Substitutions in a nanobody against a Rhodocyclales sensor histidine kinase

The nanobody covered a patch of two helical stretches and their neighboring loops on a putative two-component sensor histidine kinase from Rhodocyclales. The patch was rich in charged side chains, with a valine and an alanine exposed among them. All structures and binding changes described here were computed, and none was measured in a laboratory.

Target sequence: MRILVIDDDVDGADALAALLTQSGHDVEVAYEGSQALGLSFAAEAAIVDLTMPAMDGFEVARRLRQAYGASLRLIAFSGHDDDVTKRRVKVDFDGYLRKPASLADIYKALQR

Starting nanobody: EVQLVESGGGLVQAGGSLRLSCVASGILVEDHKLAWYRQPPGNERDWVATIADDVTSYADSVKGRFTVSRDNAKNTLYLQMNSLEPEDTATYYCWDFNTPIWGQGTLVTVSS

A model of the two together, with the target as the first chain:
Amino acid sequence: MRILVIDDDVDGADALAALLTQSGHDVEVAYEGSQALGLSFAAEAAIVDLTMPAMDGFEVARRLRQAYGASLRLIAFSGHDDDVTKRRVKVDFDGYLRKPASLADIYKALQR
Amino acid sequence: EVQLVESGGGLVQAGGSLRLSCVASGILVEDHKLAWYRQPPGNERDWVATIADDVTSYADSVKGRFTVSRDNAKNTLYLQMNSLEPEDTATYYCWDFNTPIWGQGTLVTVSS
């Protein structure tokens, strides 16, 4: 699967990308929203950190939806689990991962 | 069997308004994540708006002009389109994220 990882935590993003690559996925990493939106990568799924300084994860998700349409599976990746965040996640994302996440949790979220 | 049937399209002058309907069967609109997409002539389908749990999200090009809503008693999704522009000319489709299925579409033509 072609997977885009978007997270401003460089070490966390690289670690997640390494785990997914070891599992046989094709992974691209972006450390900010504008970088992600500028990539020519035909992603099938994107794992998006919700709290990034310049462009929040909800804005990134909406722009990715505009660019990729219905075919992209968007997964929110967040340390927050409050009801307001979860309700917004349902509308802009196809799945939700709470930080920290196990490989099993990640694979489950990548499944449709 | 899940079906989505769009209606309410037509010819309208720039600055005008239309309300589109998407009648669902085989699902309850109140329980599903639903969206409007549009396909301009000769182009790909573009995301317009999404609704889940009464939370909404809109593409930048339609924010402030379009409103997605639903009537659970009629099992119907709506798109209220105001301040229509020629660039809004497209076939409009409703989409169910939970059961990935397209409706047949309804054509909106906005004349200058």

Residues are numbered sequentially along each chain, not by an antibody scheme. In the starting model, the binder's Lys33 in CDR1 hydrogen-bonded to the backbone of target Lys90, Val91 and Phe93 and formed a salt bridge with Asp94. CDR2 gathered around target Arg87, Lys90, Val91 and Asp92. The binder's Trp47 lay against target Arg62, Arg65 and Gln66, while its Tyr37, Trp95 and Trp102 surrounded target Ala70.

The first mutant combined Leu28 to Ile in CDR1 with Pro100 to Arg in CDR3. Neither original residue had a steady contact with the target. The predicted interaction benefited, and this mutant became the running best. Ile28 still made no lasting contact, while Arg100 rested against target Arg112 despite their like charges. The binder's Phe97 also met target Arg65, and its Ser57 stopped packing against Val91. These contacts offered no clear explanation, and neither substitution could be credited alone.

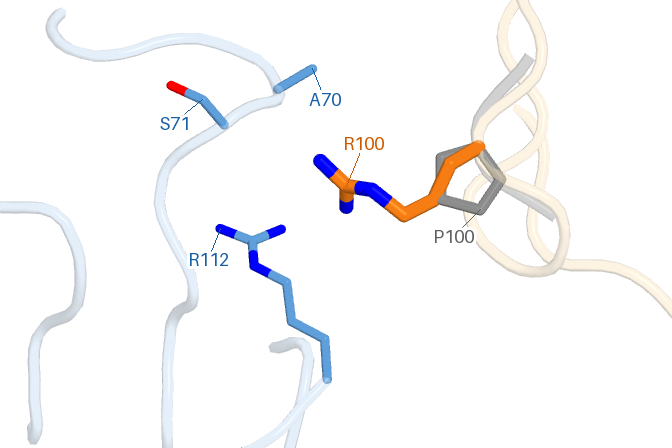
Pro100 to Arg, with the old side chain in gray, the new one in orange, and target Ala70, Ser71 and Arg112 in blue. Each close-up shows one of several predicted models, with close polar atoms joined by dashes; the text follows the consensus of the predictions, so the two can differ.

The next mutant changed Thr56 to Trp in CDR2, where the threonine had only grazed target Val91. Modelled binding dropped sharply. The mutant could not be placed on the target with confidence, perhaps because so large a ring disturbed the neighboring residues that carried contacts.

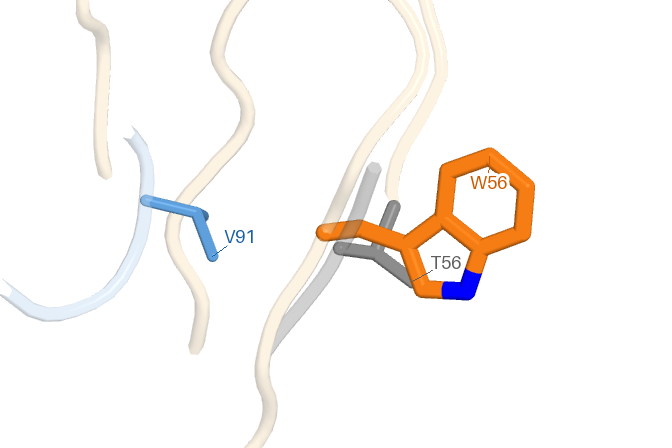
Thr56 to Trp, with target Val91.

Asp53 to Glu lengthened a CDR2 residue that lay against target Lys90, formed a salt bridge with it and had a backbone hydrogen bond to Arg87. This binder was a weaker predicted hit than the running best. Glu53 kept the salt bridge but lost the other contacts, and binder Arg100 no longer packed against target Arg112. The extra methylene probably spoiled a close fit that charge alone could not replace.

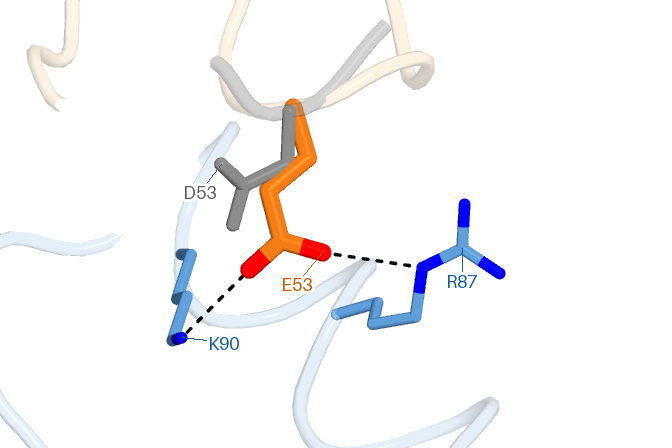
Asp53 to Glu, with target Arg87 and Lys90.

Asn98 to Asp put a negative charge at a CDR3 position with no steady target contact. The binder's computed hold was stronger, and the substitution was carried forward. Asp98 found no steady partner either, but binder Arg100 lost its close contact with target Arg112. The new carboxylate may have helped indirectly, by easing an encounter between two positive charges.

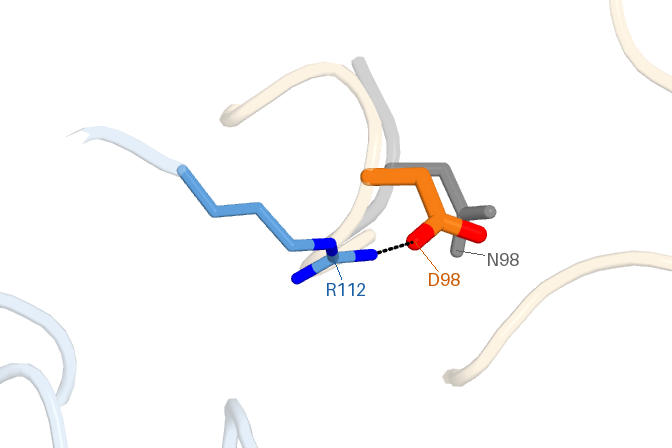
Asn98 to Asp, with target Arg112.

Thr50 to Met and Thr56 to Ala came together in CDR2. Thr50 had packed against target Val91, which Thr56 only brushed. Predicted affinity worsened greatly, and no reliable bound arrangement emerged. The longer methionine may have crowded Val91, although losing the threonine at position 56 could also have mattered.

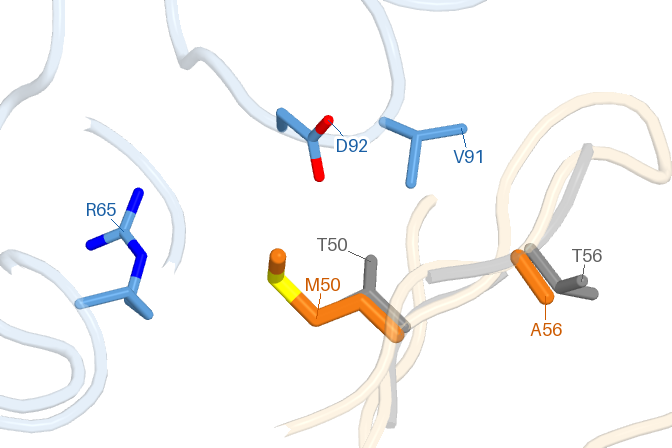
Thr50 to Met and Thr56 to Ala, with target Arg65, Val91 and Asp92.

Phe97 to Ser removed a CDR3 ring that had leaned on target Arg65. The modelled interaction benefited greatly, making this the running best. Ser97 made no steady contact with the target, so new contacts did not explain the gain. Possibly the ring had been awkward to accommodate beside the arginine, and a small polar residue let the rest of the interface settle.

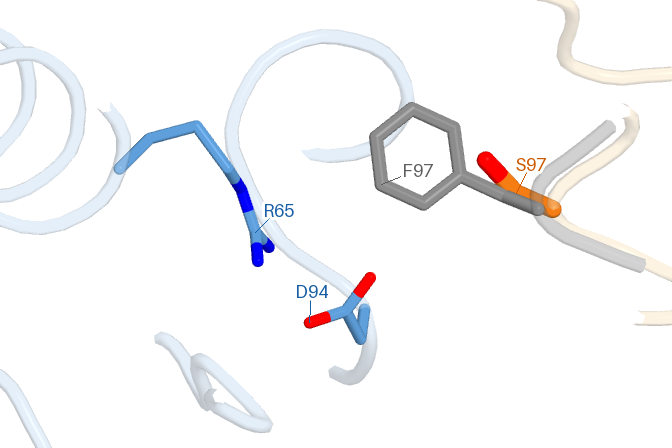
Phe97 to Ser, with target Arg65 and Asp94.

Ala52 to Asn was tried in CDR2, where the alanine's methyl group sat against target Lys90. Binding fell steeply in the prediction, which gave no dependable placement for the mutant. The likely reading was that this position had little room for a larger side chain.

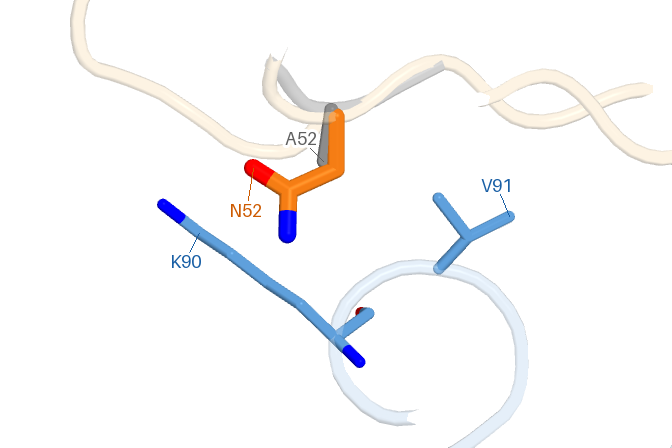
Ala52 to Asn, laid onto the earlier design's pose, with target Lys90 and Val91.

Ser57 to Thr added a methyl group to the CDR2 residue that hydrogen-bonded to target Asp92. The result was a weaker predicted hit than the running best. Thr57 lost that bond and only skimmed target Arg62, Val91 and Asp92. Elsewhere, binder Ala52 reached Val91, and target Arg62 gained a backbone hydrogen bond with binder Tyr58 and a salt bridge with Asp60 while parting from Lys63. These changes apparently did not compensate for a poorer fit of the branched side chain.

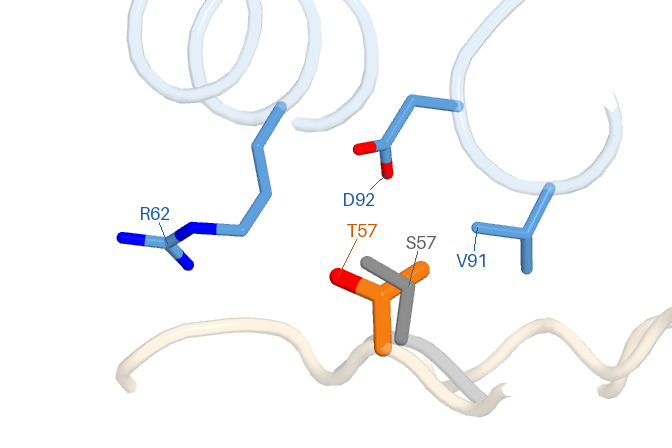
Ser57 to Thr, with target Arg62, Val91 and Asp92.

Lys33 to Met was paired with Tyr58 to Arg. Lys33 had bonded to the target's backbone and Asp94, whereas Tyr58 in CDR2 had lightly touched target Arg62 and Gln66. The binder's predicted hold was far weaker, and its position became uncertain. Methionine cannot supply the hydrogen bonds or charge of lysine's amino group, which was a plausible cause, though this pair could not separate the two effects.

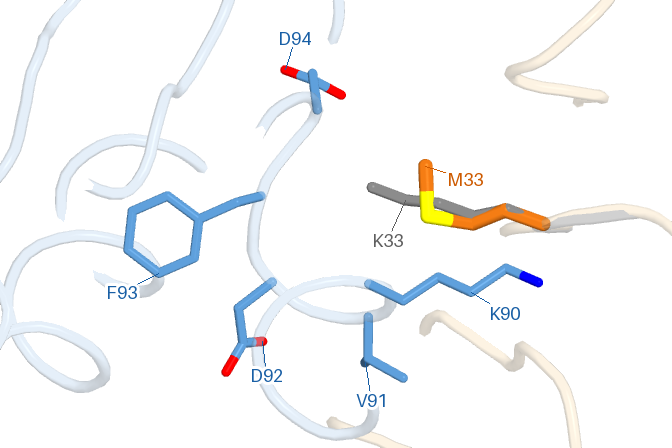
Lys33 to Met, laid onto the earlier design's pose, with target Lys90, Val91, Asp92, Phe93 and Asp94.

Thr50 to Tyr and Val55 to Glu replaced two CDR2 residues that rested on target Val91, with Val55 also touching Arg87. Computed affinity worsened severely, leaving no trustworthy complex to inspect. A bulky ring and a carboxylate may both have suited the nonpolar valine poorly, even with an arginine nearby to attract the glutamate.

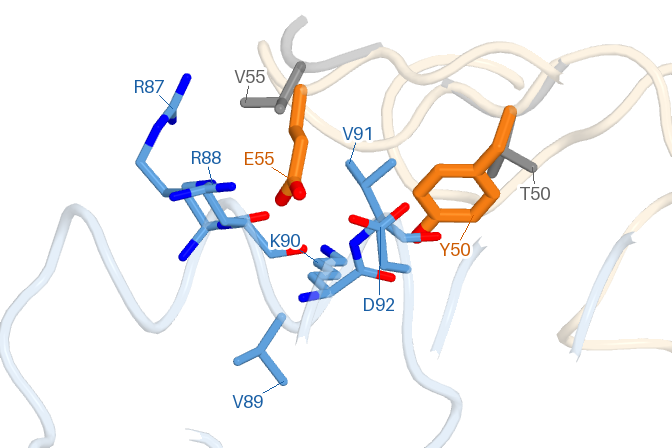
Val55 to Glu and Thr50 to Tyr, laid onto the earlier design's pose, with target residues Arg87 through Asp92.

Ser57 to Asp and Ala59 to Asp introduced two acids into CDR2. The serine had bonded to target Asp92, and the alanine had lain against Gln66. The predicted interaction suffered badly. Asp57 formed a salt bridge with target Arg62 but sat close to the negative Asp92, while Asp59 touched and hydrogen-bonded to Gln66. Target Arg62 gained bonds to binder Tyr58 and Asp60 but left Trp47, and Asp60 lost its backbone bond to Gln66. Repulsion and rearrangement probably outweighed the added polar bonds.

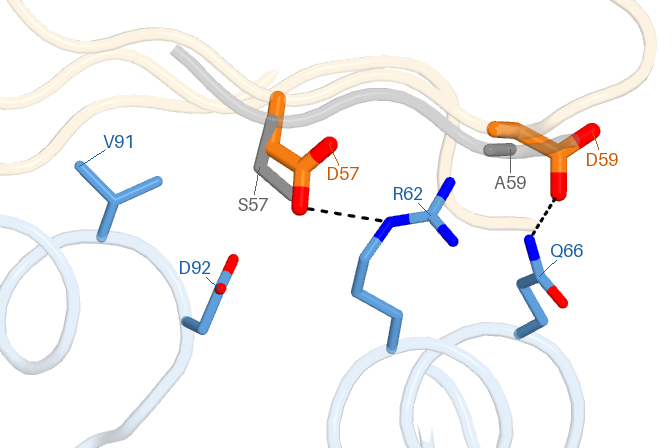
Ser57 to Asp and Ala59 to Asp, with target Arg62, Gln66, Val91 and Asp92.

Ser57 to Asn exchanged the hydroxyl that bonded to target Asp92 for a neutral amide. Modelled binding dropped sharply. Asn57 kept a hydrogen bond to Asp92 and also pressed against target Arg62, which paired with binder Asp60. The contacts alone did not explain the loss. Together with the threonine result, it suggested that serine's small size and geometry mattered as well as its hydrogen bond.

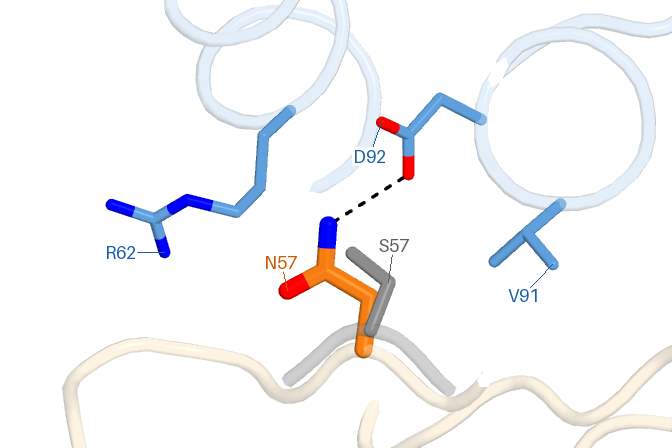
Ser57 to Asn, with target Arg62, Val91 and Asp92.

Lys33 to Met then appeared alone, removing the amino group that engaged target Asp94 and the backbone of Lys90, Val91 and Phe93. This binder was a far weaker predicted hit than the running best and had no convincing bound position. The substitution was therefore enough to do the damage without Tyr58 to Arg. Backbone carbonyls at the end of a helix welcome a positive hydrogen-bond donor, and that was probably the lysine's role.

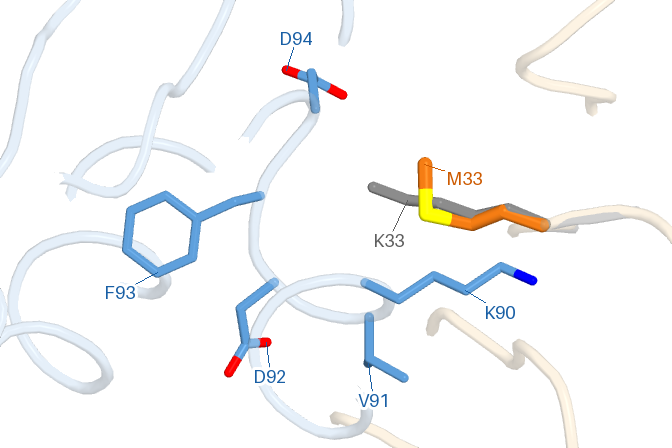
Lys33 to Met, laid onto the earlier design's pose, with target residues Lys90 through Asp94.

Asp53 to Tyr and Ser57 to Tyr put aromatic rings into CDR2, where the aspartate had engaged target Arg87 and Lys90 and the serine had engaged Asp92. The computed hold was much weaker, and the complex could not be modelled reliably. Loss of the salt bridge, crowding at position 57, or both could have been responsible.

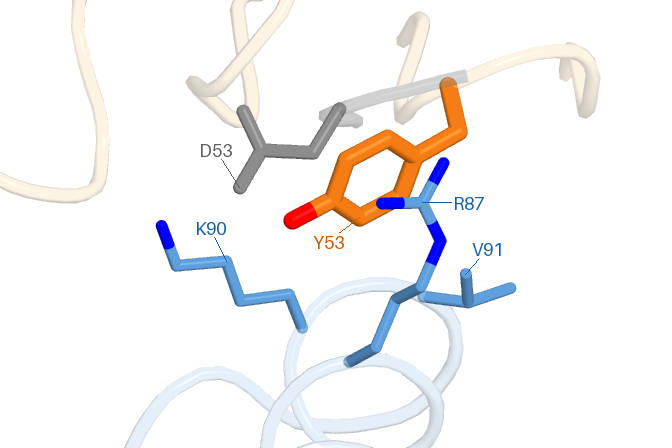
Asp53 to Tyr, with target Arg87, Lys90 and Val91.

Ala59 to Leu came with Arg100 to Glu. Ala59 had packed against target Gln66, while Arg100 by then only brushed target Arg112. Expected affinity worsened. Glu100 made a salt bridge with Arg112 and Leu59 still touched Gln66, but Gln66 lost its packing with binder Trp47 and its backbone bond with Asp60. The larger leucine may have disrupted more than the salt bridge repaid, although neither substitution was tested alone.

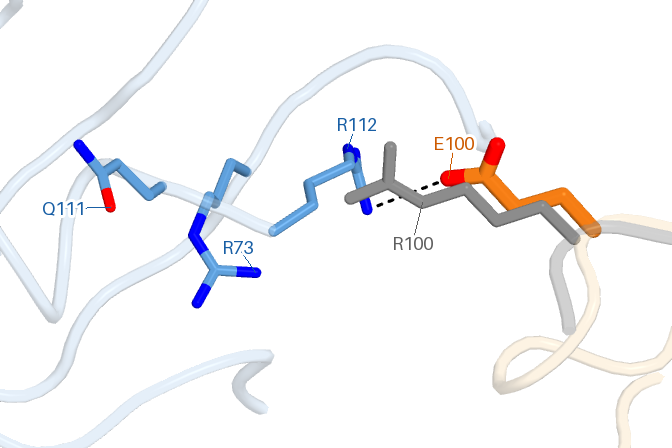
Arg100 to Glu, with target Arg73, Gln111 and Arg112.

Ala52 to Ile and Ser57 to Ala enlarged the residue beside target Lys90 and removed the hydroxyl that bonded to Asp92. The modelled interaction suffered heavily. Ile52 touched Lys90 and Val91, and binder Ala57 and Lys33 also packed against Val91. Binder Asp54 gained a salt bridge with target Arg87, but the bond to Asp92 was gone and Asp53 no longer packed against Lys90. Extra nonpolar contact seemed a poor replacement for the original fit.

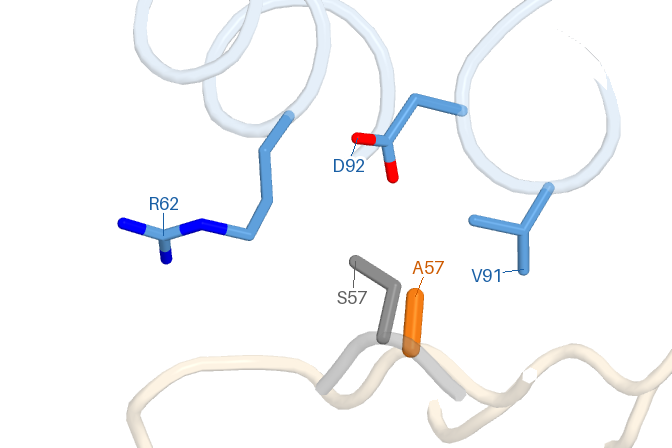
Ser57 to Ala, with target Arg62, Val91 and Asp92.

Ala52 to Thr placed a small branched residue where the alanine had met target Lys90. Predicted binding fell a long way. Thr52 touched both Lys90 and Val91, but binder Asp53 again lost its packing against Lys90. As with asparagine and isoleucine, the likely problem was size, here at the expense of a neighbor's contact.

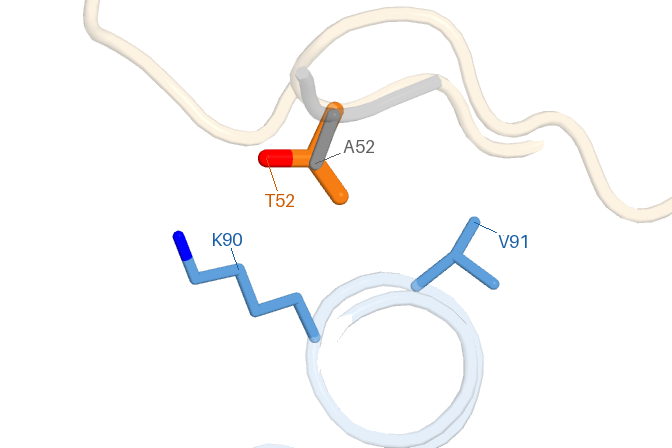
Ala52 to Thr, with target Lys90 and Val91.

The best design overall carried Leu28 to Ile, Phe97 to Ser, Asn98 to Asp and Pro100 to Arg. It was predicted to bind far better than the starting nanobody, and its interface was modelled with confidence.

Final nanobody: EVQLVESGGGLVQAGGSLRLSCVASGIIVEDHKLAWYRQPPGNERDWVATIADDVTSYADSVKGRFTVSRDNAKNTLYLQMNSLEPEDTATYYCWDSDTRIWGQGTLVTVSS

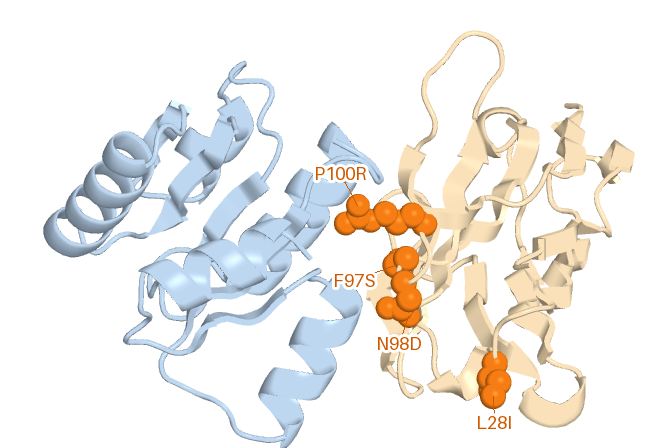
The final complex, with the target in pale blue, the binder in pale orange and the side chains that differ from the start as orange spheres.

For this target, the predictions favored keeping a closely fitted core. On the binder, that meant a lysine at position 33 for the target's backbone and Asp94, a short acid at 53 for target Lys90, and a serine at 57 for target Asp92. They also favored alanine at 52 and, on evidence mostly from paired substitutions, the compact Thr50, Val55, Thr56 and Ala59. The binder's aromatic Tyr37, Trp47, Trp95 and Trp102 covered the target from Arg62 to Ala70 but were never varied.

The predictions disfavored extra bulk in CDR2, removal of the charge at position 33, and the paired acids at 57 and 59, even where new contacts appeared. The gains that could be traced to single substitutions lay in CDR3 at the edge of the interface, where the models preferred a small polar residue at 97 and an aspartate at 98, neither of which needed a steady contact with the target.